User: Which surface of the target, a YdhG-like domain-containing protein from Bacteroidota, does this nanobody cover?

Target: MSEAAVTAYFAQLDHPLKDAAEQLRDFILSANPLISEQIKWNSPAFYFTGEVKNADPKAYKGDLVVFHLRRKDEVLLIFPNGAQINDPTGLLGGKFTDTRKSISFTSLEQVIANEEALSTVMNLLVEWVEADN

Starting binder: QVQLVESGGGVVQAGGSLRLSCAASGSIPRIFRMAWYRQAPGNVRRLVAAIDIARGKINYEDSVRGRFTISRDNAENTVSLQMNSLKPEDTAIYYCNVRYGYRSSTSSESSWGQGTQVTVSS

Modelled complex:
């Protein structure tokens, strides 16, 4: 099960911001019932599970957000299609030459303070993925 | 739009109990999450407890685990928070939150109550 694999990942995680990452996992999943989790690129990744009208591997374009935990001073979220939405929250950032955007979290308090904004971003991405069909 | 009405707040002595209730009304879409948050003075609003209906899970903030119980009724339009063994640190404005979707949309929305004060003295 993808849930079991992500749970195992967090159980083994040795990261100073593990609590922030675990909180982000919960916030992302709770933003929309059509978001699910898996291990992809050796990292926790969250994808759209809704029905795709086109029978196309564009279901992989439903990759909403991926954790990047290489640096010990941050939990970096990478949004493969972040540039495709009009983000009213100001959270999405990063320097990319393609459609990616990112959010860097450096503390649990930052994560807690931004739950609502993150939920907004997640739901705009869900809406975009469905409309792109 | 979902309308939320909270009740049950008040002043109580440390060690006491309160039960908060939140009723959802209006044009009620598919609610997939019901939650209580709280905000103490000078702090951000924080999750206290949530029922994730879609995934069949209940989550609690560590500081309330074992003392607070979130539940919903059979009609699924009311969420309650039973608060036992209350401490001065539990003093805050408590907010009800629901997340829901409409049948014609995959996106979700959120509604908040106006808040109810809980004050735990001594």
């Amino acid at each position: 099960m993808s849930e079991a694999a992500v749970t195992a990942y967090f159980a083994q995680l040795d990261h100073p911001l593990k609590d922030a990452a675990e909180q982000l996992r919960d916030f992302i999943l709770s933003a929309n019932p059509l978001i699910s989790e898996q291990i992809k690129w050796n990292s926790p990744a969250f994808y759209f599970t809704g029905e795709v009208k086109n029978a196309d591997p564009k279901a992989y374009k439903g990759d909403l957000v991926v954790f990047h935990l290489r640096r010990k001073d941050e939990v970096l979220l990478i949004f493969p299609n972040g540039a495709q939405i009009n983000d009213p929250t100001g959270l999405l950032g990063g320097k990319f030459t393609d459609t990616r955007k990112s959010i860097s979290f450096t503390s649990l308090e930052q994560v807690i303070a931004n739950e609502e904004a993150l939920s907004t971003v997640m739901n705009l991405l869900v809406e975009w993925v469905e409309a792109d069909n | 739009q979902v309308q939320l009405v909270e009740s049950g707040g008040g002043v109580v002595q440390a060690g006491g109990s309160l039960r908060l209730s939140c009723a959802a009304s209006g044009s009620i879409p598919r609610i997939f999450r019901m939650a209580w948050y709280r905000q103490a003075p000078g702090n951000v609003r924080r999750l206290v407890a949530a029922i994730d209906i879609a995934r069949g899970k209940i989550n609690y903030e560590d500081s309330v685990r074992g003392r607070f119980t979130i539940s919903r009724d059979n009609a699924e339009n009311t969420v309650s928070l039973q608060m036992n063994s209350l401490k001065p640190e539990d003093t805050a404005i408590y907010y009800c939150n629901v997340r829901y979707g409409y049948r014609s949309s995959t996106s979700s929305e959120s509604s908040w109550g106006q808040g109810t004060q809980v004050t735990v003295s001594s």

Model: It covers the target's N32–P33–L34 loop, the helix end just before it, and neighboring helices bearing the acidic E109, E115, E116 and E130. Numbering runs sequentially along each chain, not by an antibody scheme. All structures here are computed, so every effect on binding is a prediction rather than a measurement.

User: If the starting binder acquires T106→F, which way does binding move?

Model: Probably nowhere; predicted binding stays flat, and threonine remains. In CDR3, T106 rests against target L34, F48 and E130 and hydrogen-bonds to N32 and E130. Phenylalanine keeps that packing but bonds to E130 through its backbone instead of a hydroxyl, while binder S107 picks up target E127. The gains and losses may cancel.

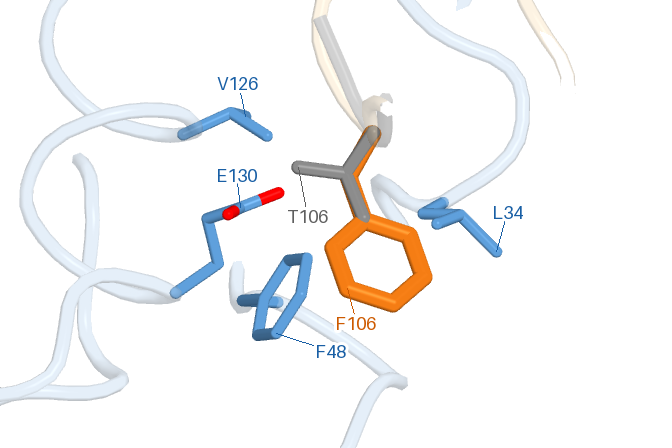
T106→F beside target L34, F48, V126 and E130, with the old side chain gray, the new one orange and target residues blue. In every panel, a dashed line is a polar contact in that particular model; some don't hold up in repeat predictions, and the text doesn't count them.

User: Any binding penalty from R55→K?

Model: Yes, a predicted penalty. R55 in CDR2 touches target L29 and hydrogen-bonds to the backbone of L29, N32 and I35. Lysine keeps these contacts, so they don't explain the drop. Arginine's broader charged group may hold the backbone better, and binder K57 now sits near the like-charged target R25.

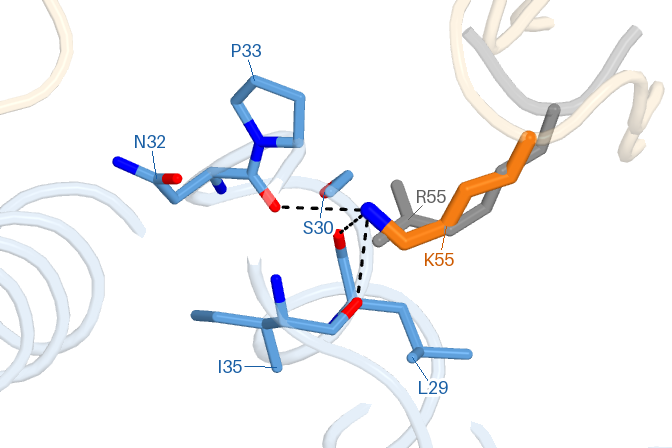
R55→K beside target L29, S30, N32, P33 and I35.

User: Imagine a variant differing only by R33→L, A54→V, N59→R and R99→Y. How does its affinity compare?

Model: Its predicted affinity is lower, and it docks differently. Binder R33 in CDR1 and R99 in CDR3 lose their salt bridges to target E115; the leucine now meets target P88 and T89, and the tyrosine T120 and L124. In CDR2, positions 54 and 59 go from grazing target P33 and D26 to lying against E116 and G90. Losing both bridges may release the original pose, but no edit is isolated.

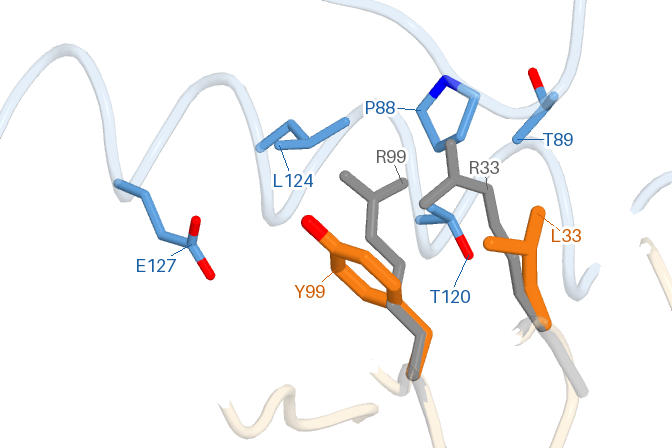
R99→Y and R33→L near target P88, T89, T120 and L124, with the old binder laid onto the new pose.

User: Does F32→R strengthen the binder's hold?

Model: No, predicted binding gets far weaker. F32 in CDR1 lies across target A31, N32 and P33, and with arginine there, no reliable pose emerges. A flexible, charged side chain probably cannot replace a flat ring against alanine and proline.

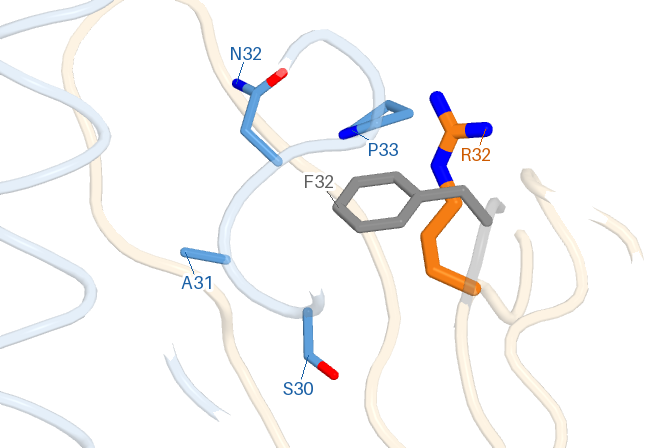
F32→R beside target S30, A31, N32 and P33.

User: Choose one label for F32→T, A54→F, T106→M and S108→N together: beneficial, detrimental or neutral.

Model: Detrimental, by a large predicted margin. The variant cannot be placed with confidence, so its contacts are unknown. It removes the F32 ring, adds bulk beside target P33, and replaces CDR3 hydroxyls that bond to target E130, A31 and N123. Any of these could contribute.

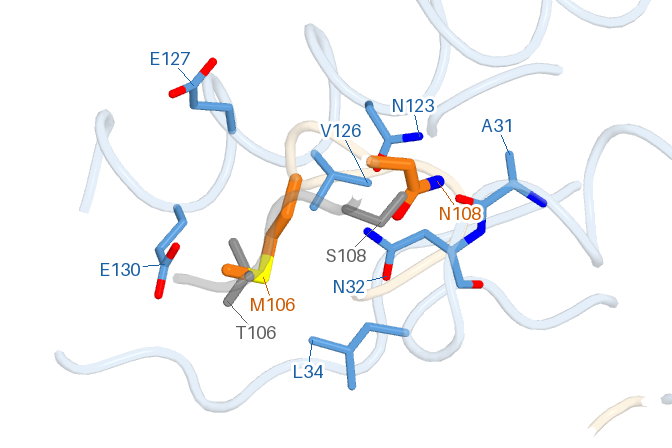
T106→M and S108→N near target A31, N32, N123 and E130, with the variant laid onto the earlier pose.

User: Suppose the binder takes on T106→S. Where does binding go?

Model: Upward, most likely, and this becomes the best design so far. Serine keeps the contacts with target N32 and F48 and the hydroxyl bond to E130, and adds a backbone bond to E130. Binder S107 also gains a bond to the backbone of target N123. Packing against L34 and E130 goes, as does the salt bridge from binder R45 to target E116. Threonine and phenylalanine each bond to E130 in one way, so serine may benefit from managing both.

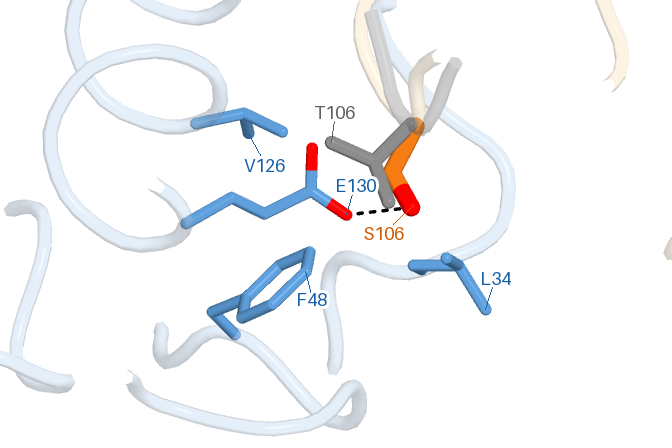
T106→S beside target L34, F48, V126 and E130.

User: With S106 carried forward, any penalty from R33→F, S105→L, S107→K and S108→D?

Model: Yes, a large predicted penalty, with no dependable pose. Beforehand, binder R33 touches target S30 and pairs with E115, while in CDR3, S105 skims target E130 and both S107 and S108 bond to N123. Removing a positive charge and adding aspartate near this acidic surface could hurt, though the edits can't be judged separately.

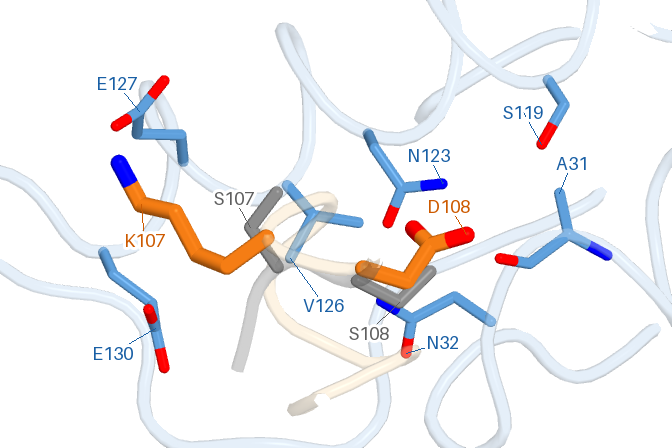
S107→K and S108→D near target A31, N32, N123 and E127, with the variant laid onto the earlier pose.

User: Picture the best design so far with only S107→L changed. How does affinity compare?

Model: It is predicted to be lower. Serine's hydrogen bond to the backbone of target N123 gives way to leucine packing against E127. For this side chain in this loop, the packing apparently doesn't repay the lost bond.

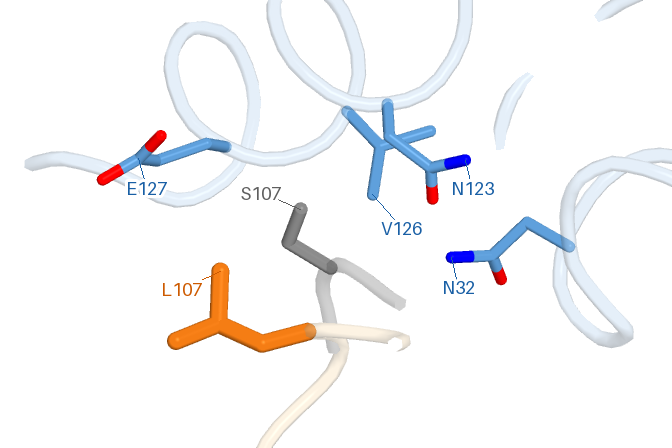
S107→L beside target N32, N123, V126 and E127.

User: Does R99→K tighten the grip on the target?

Model: No, modelled binding gets weaker. Binder R99 bonds to both the backbone and side chain of target S30 and forms a salt bridge with E115. Lysine keeps only the backbone bond, perhaps because its single amine cannot span those partners. Binder S107 also shifts from target N123 to E127.

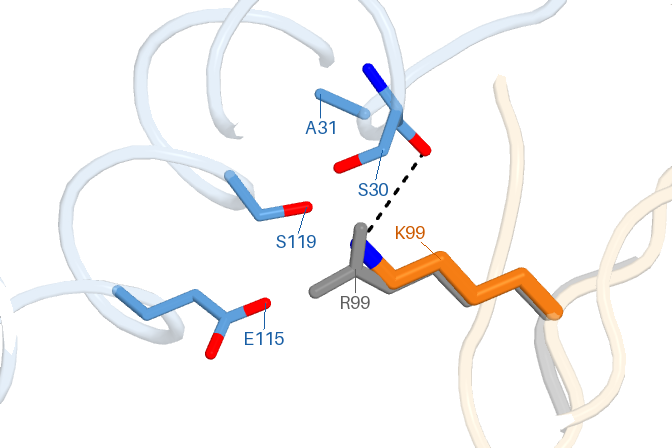
R99→K beside target S30, A31, E115 and S119.

User: Is F32→L beneficial, detrimental or neutral?

Model: Detrimental, and predicted to be severely so. The packing against target A31, N32 and P33 gives way to an uncertain pose. Leucine is hydrophobic too, which suggests that the ring's size or flatness matters.

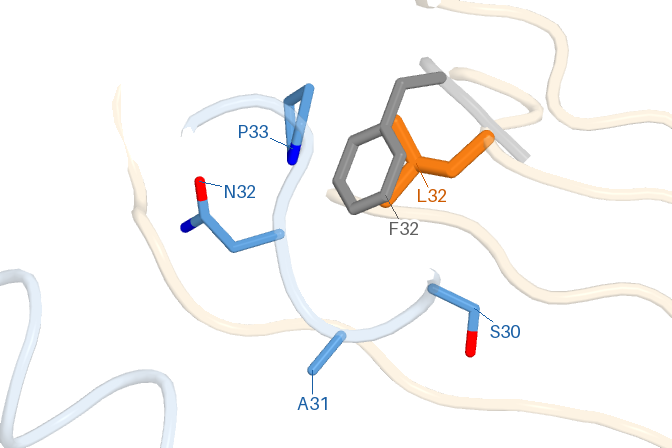
F32→L beside target S30, A31, N32 and P33.

User: If the best design so far acquires R99→K, G101→L, S107→V and S108→G, which way does binding move?

Model: Upward, most likely, and all four CDR3 edits carry forward. Position 101, previously without a lasting contact, now sets a leucine against target P33. V107 trades serine's hydrogen bond for packing against target N123 and E127. G108 loses the hydroxyl bonds to target A31 and N123 but keeps its backbone bond to N123, and K99 again holds only the backbone of target S30. Since R99→K alone is unfavorable, the other edits presumably offset or alter its cost, perhaps through the new packing, but none can take sole credit.

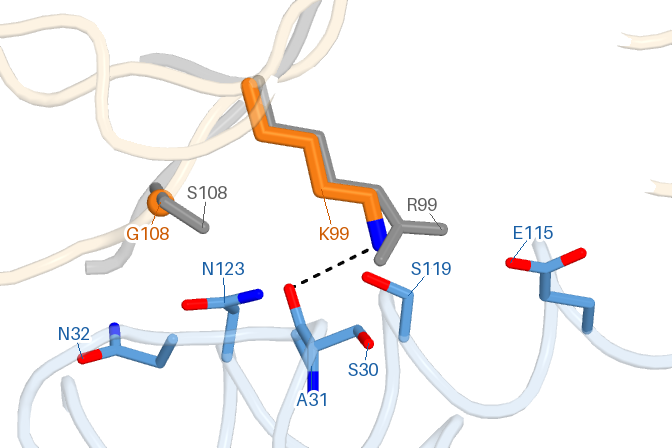
R99→K and S108→G beside target S30, A31, E115 and N123.

User: From that design, any penalty for R33→Q, R55→D, L101→H and S106→K?

Model: Yes, a heavy one is predicted, and the binder finds no convincing placement. The replaced residues touch target S30, the backbone around N32, P33, and F48 and E130, respectively. Aspartate cannot donate arginine's hydrogen bonds, which is one plausible cause among several.

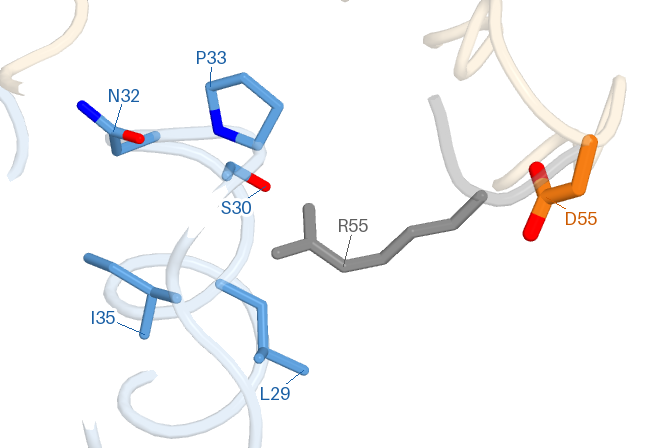
R55→D near target L29, N32 and I35, with the variant laid onto the earlier pose.

User: Imagine F32→D as the only difference from the best design so far. How does affinity compare?

Model: Expected affinity is far lower. The ring covering target A31, N32 and P33 is gone, and no trustworthy pose remains. Aspartate is small and costly to bury, so it probably suits this patch poorly.

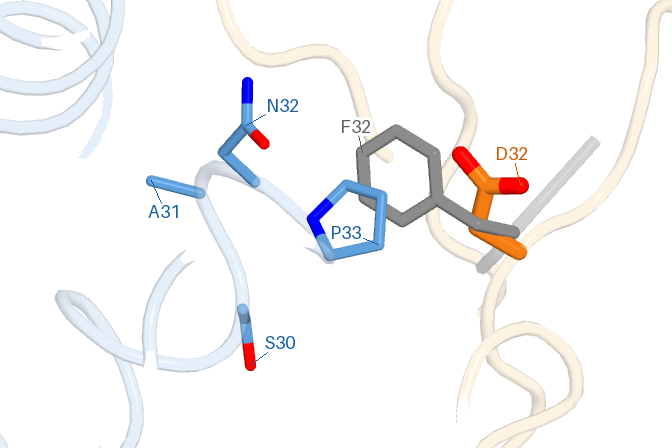
F32→D beside target S30, A31, N32 and P33.

User: Does I28→G strengthen the hold?

Model: No, computed binding gets far weaker, although neither residue at this CDR1 position touches the target consistently. Binder F32 loses target A31, and binder S106 loses its bonds to N32 and E130, while binder R55, S105 and V107 gain contacts with P33, E130 and N32, respectively. Isoleucine may brace the loop that presents F32, and flexible glycine may let it shift.

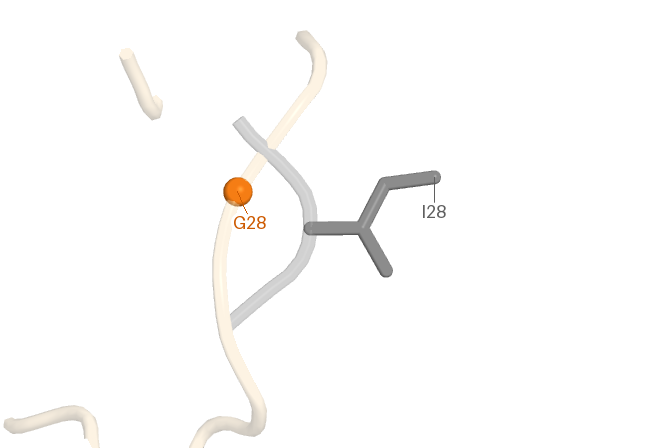
I28→G, with no target residue close enough to be drawn.

User: Which label fits R55→M: beneficial, detrimental or neutral?

Model: Detrimental, with a large predicted loss. Arginine's bonds to the backbone of target L29, N32 and I35 vanish, and methionine makes no stable contact. Binder K57 also loses its salt bridge to target E3. Lysine keeps those bonds and costs less, so hydrogen-bond donation appears important here.

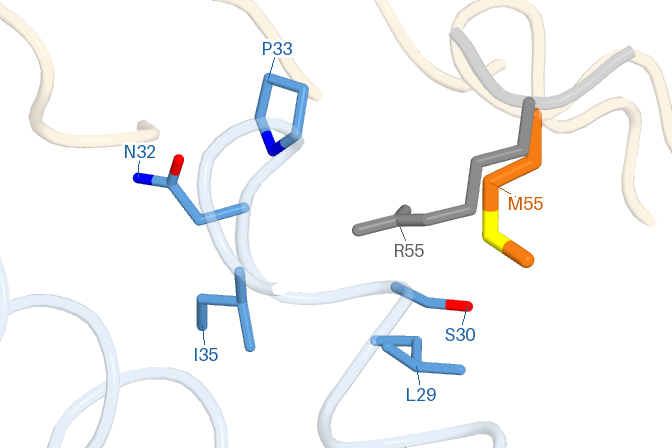
R55→M beside target L29, S30, N32, P33 and I35.

User: Which design is best overall?

Model: The one carrying R99→K, G101→L, T106→S, S107→V and S108→G, which has a confidently modelled interface and is predicted to bind far better than the start.

Final binder: QVQLVESGGGVVQAGGSLRLSCAASGSIPRIFRMAWYRQAPGNVRRLVAAIDIARGKINYEDSVRGRFTISRDNAENTVSLQMNSLKPEDTAIYYCNVKYLYRSSSVGESSWGQGTQVTVSS

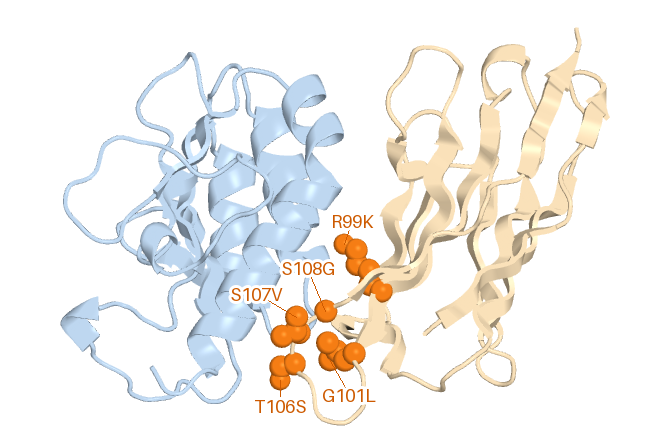
The whole final complex, with the target pale blue, the binder pale orange and side chains that differ from the start as orange spheres.

User: What does this target want from a binder?

Model: The predictions favor a close fit around the target's P33 loop, with phenylalanine at binder position 32 lying against it and arginine at 55 donating hydrogen bonds to its backbone. They also favor keeping isoleucine at 28, probably as structural support.

In CDR3, they favor serine at 106 bonding to target E130, along with K99, L101, V107 and G108 as a set. Binder Y37, R46, K57 and W112 meet target E115, E109, E3 and E116, respectively, suggesting that donors and positive charges suit these acidic residues, though no variant edits those positions.

The predictions argue against leucine or charged residues at 32, glycine at 28, replacing R55 even with lysine, and making R99→K or S107→L alone.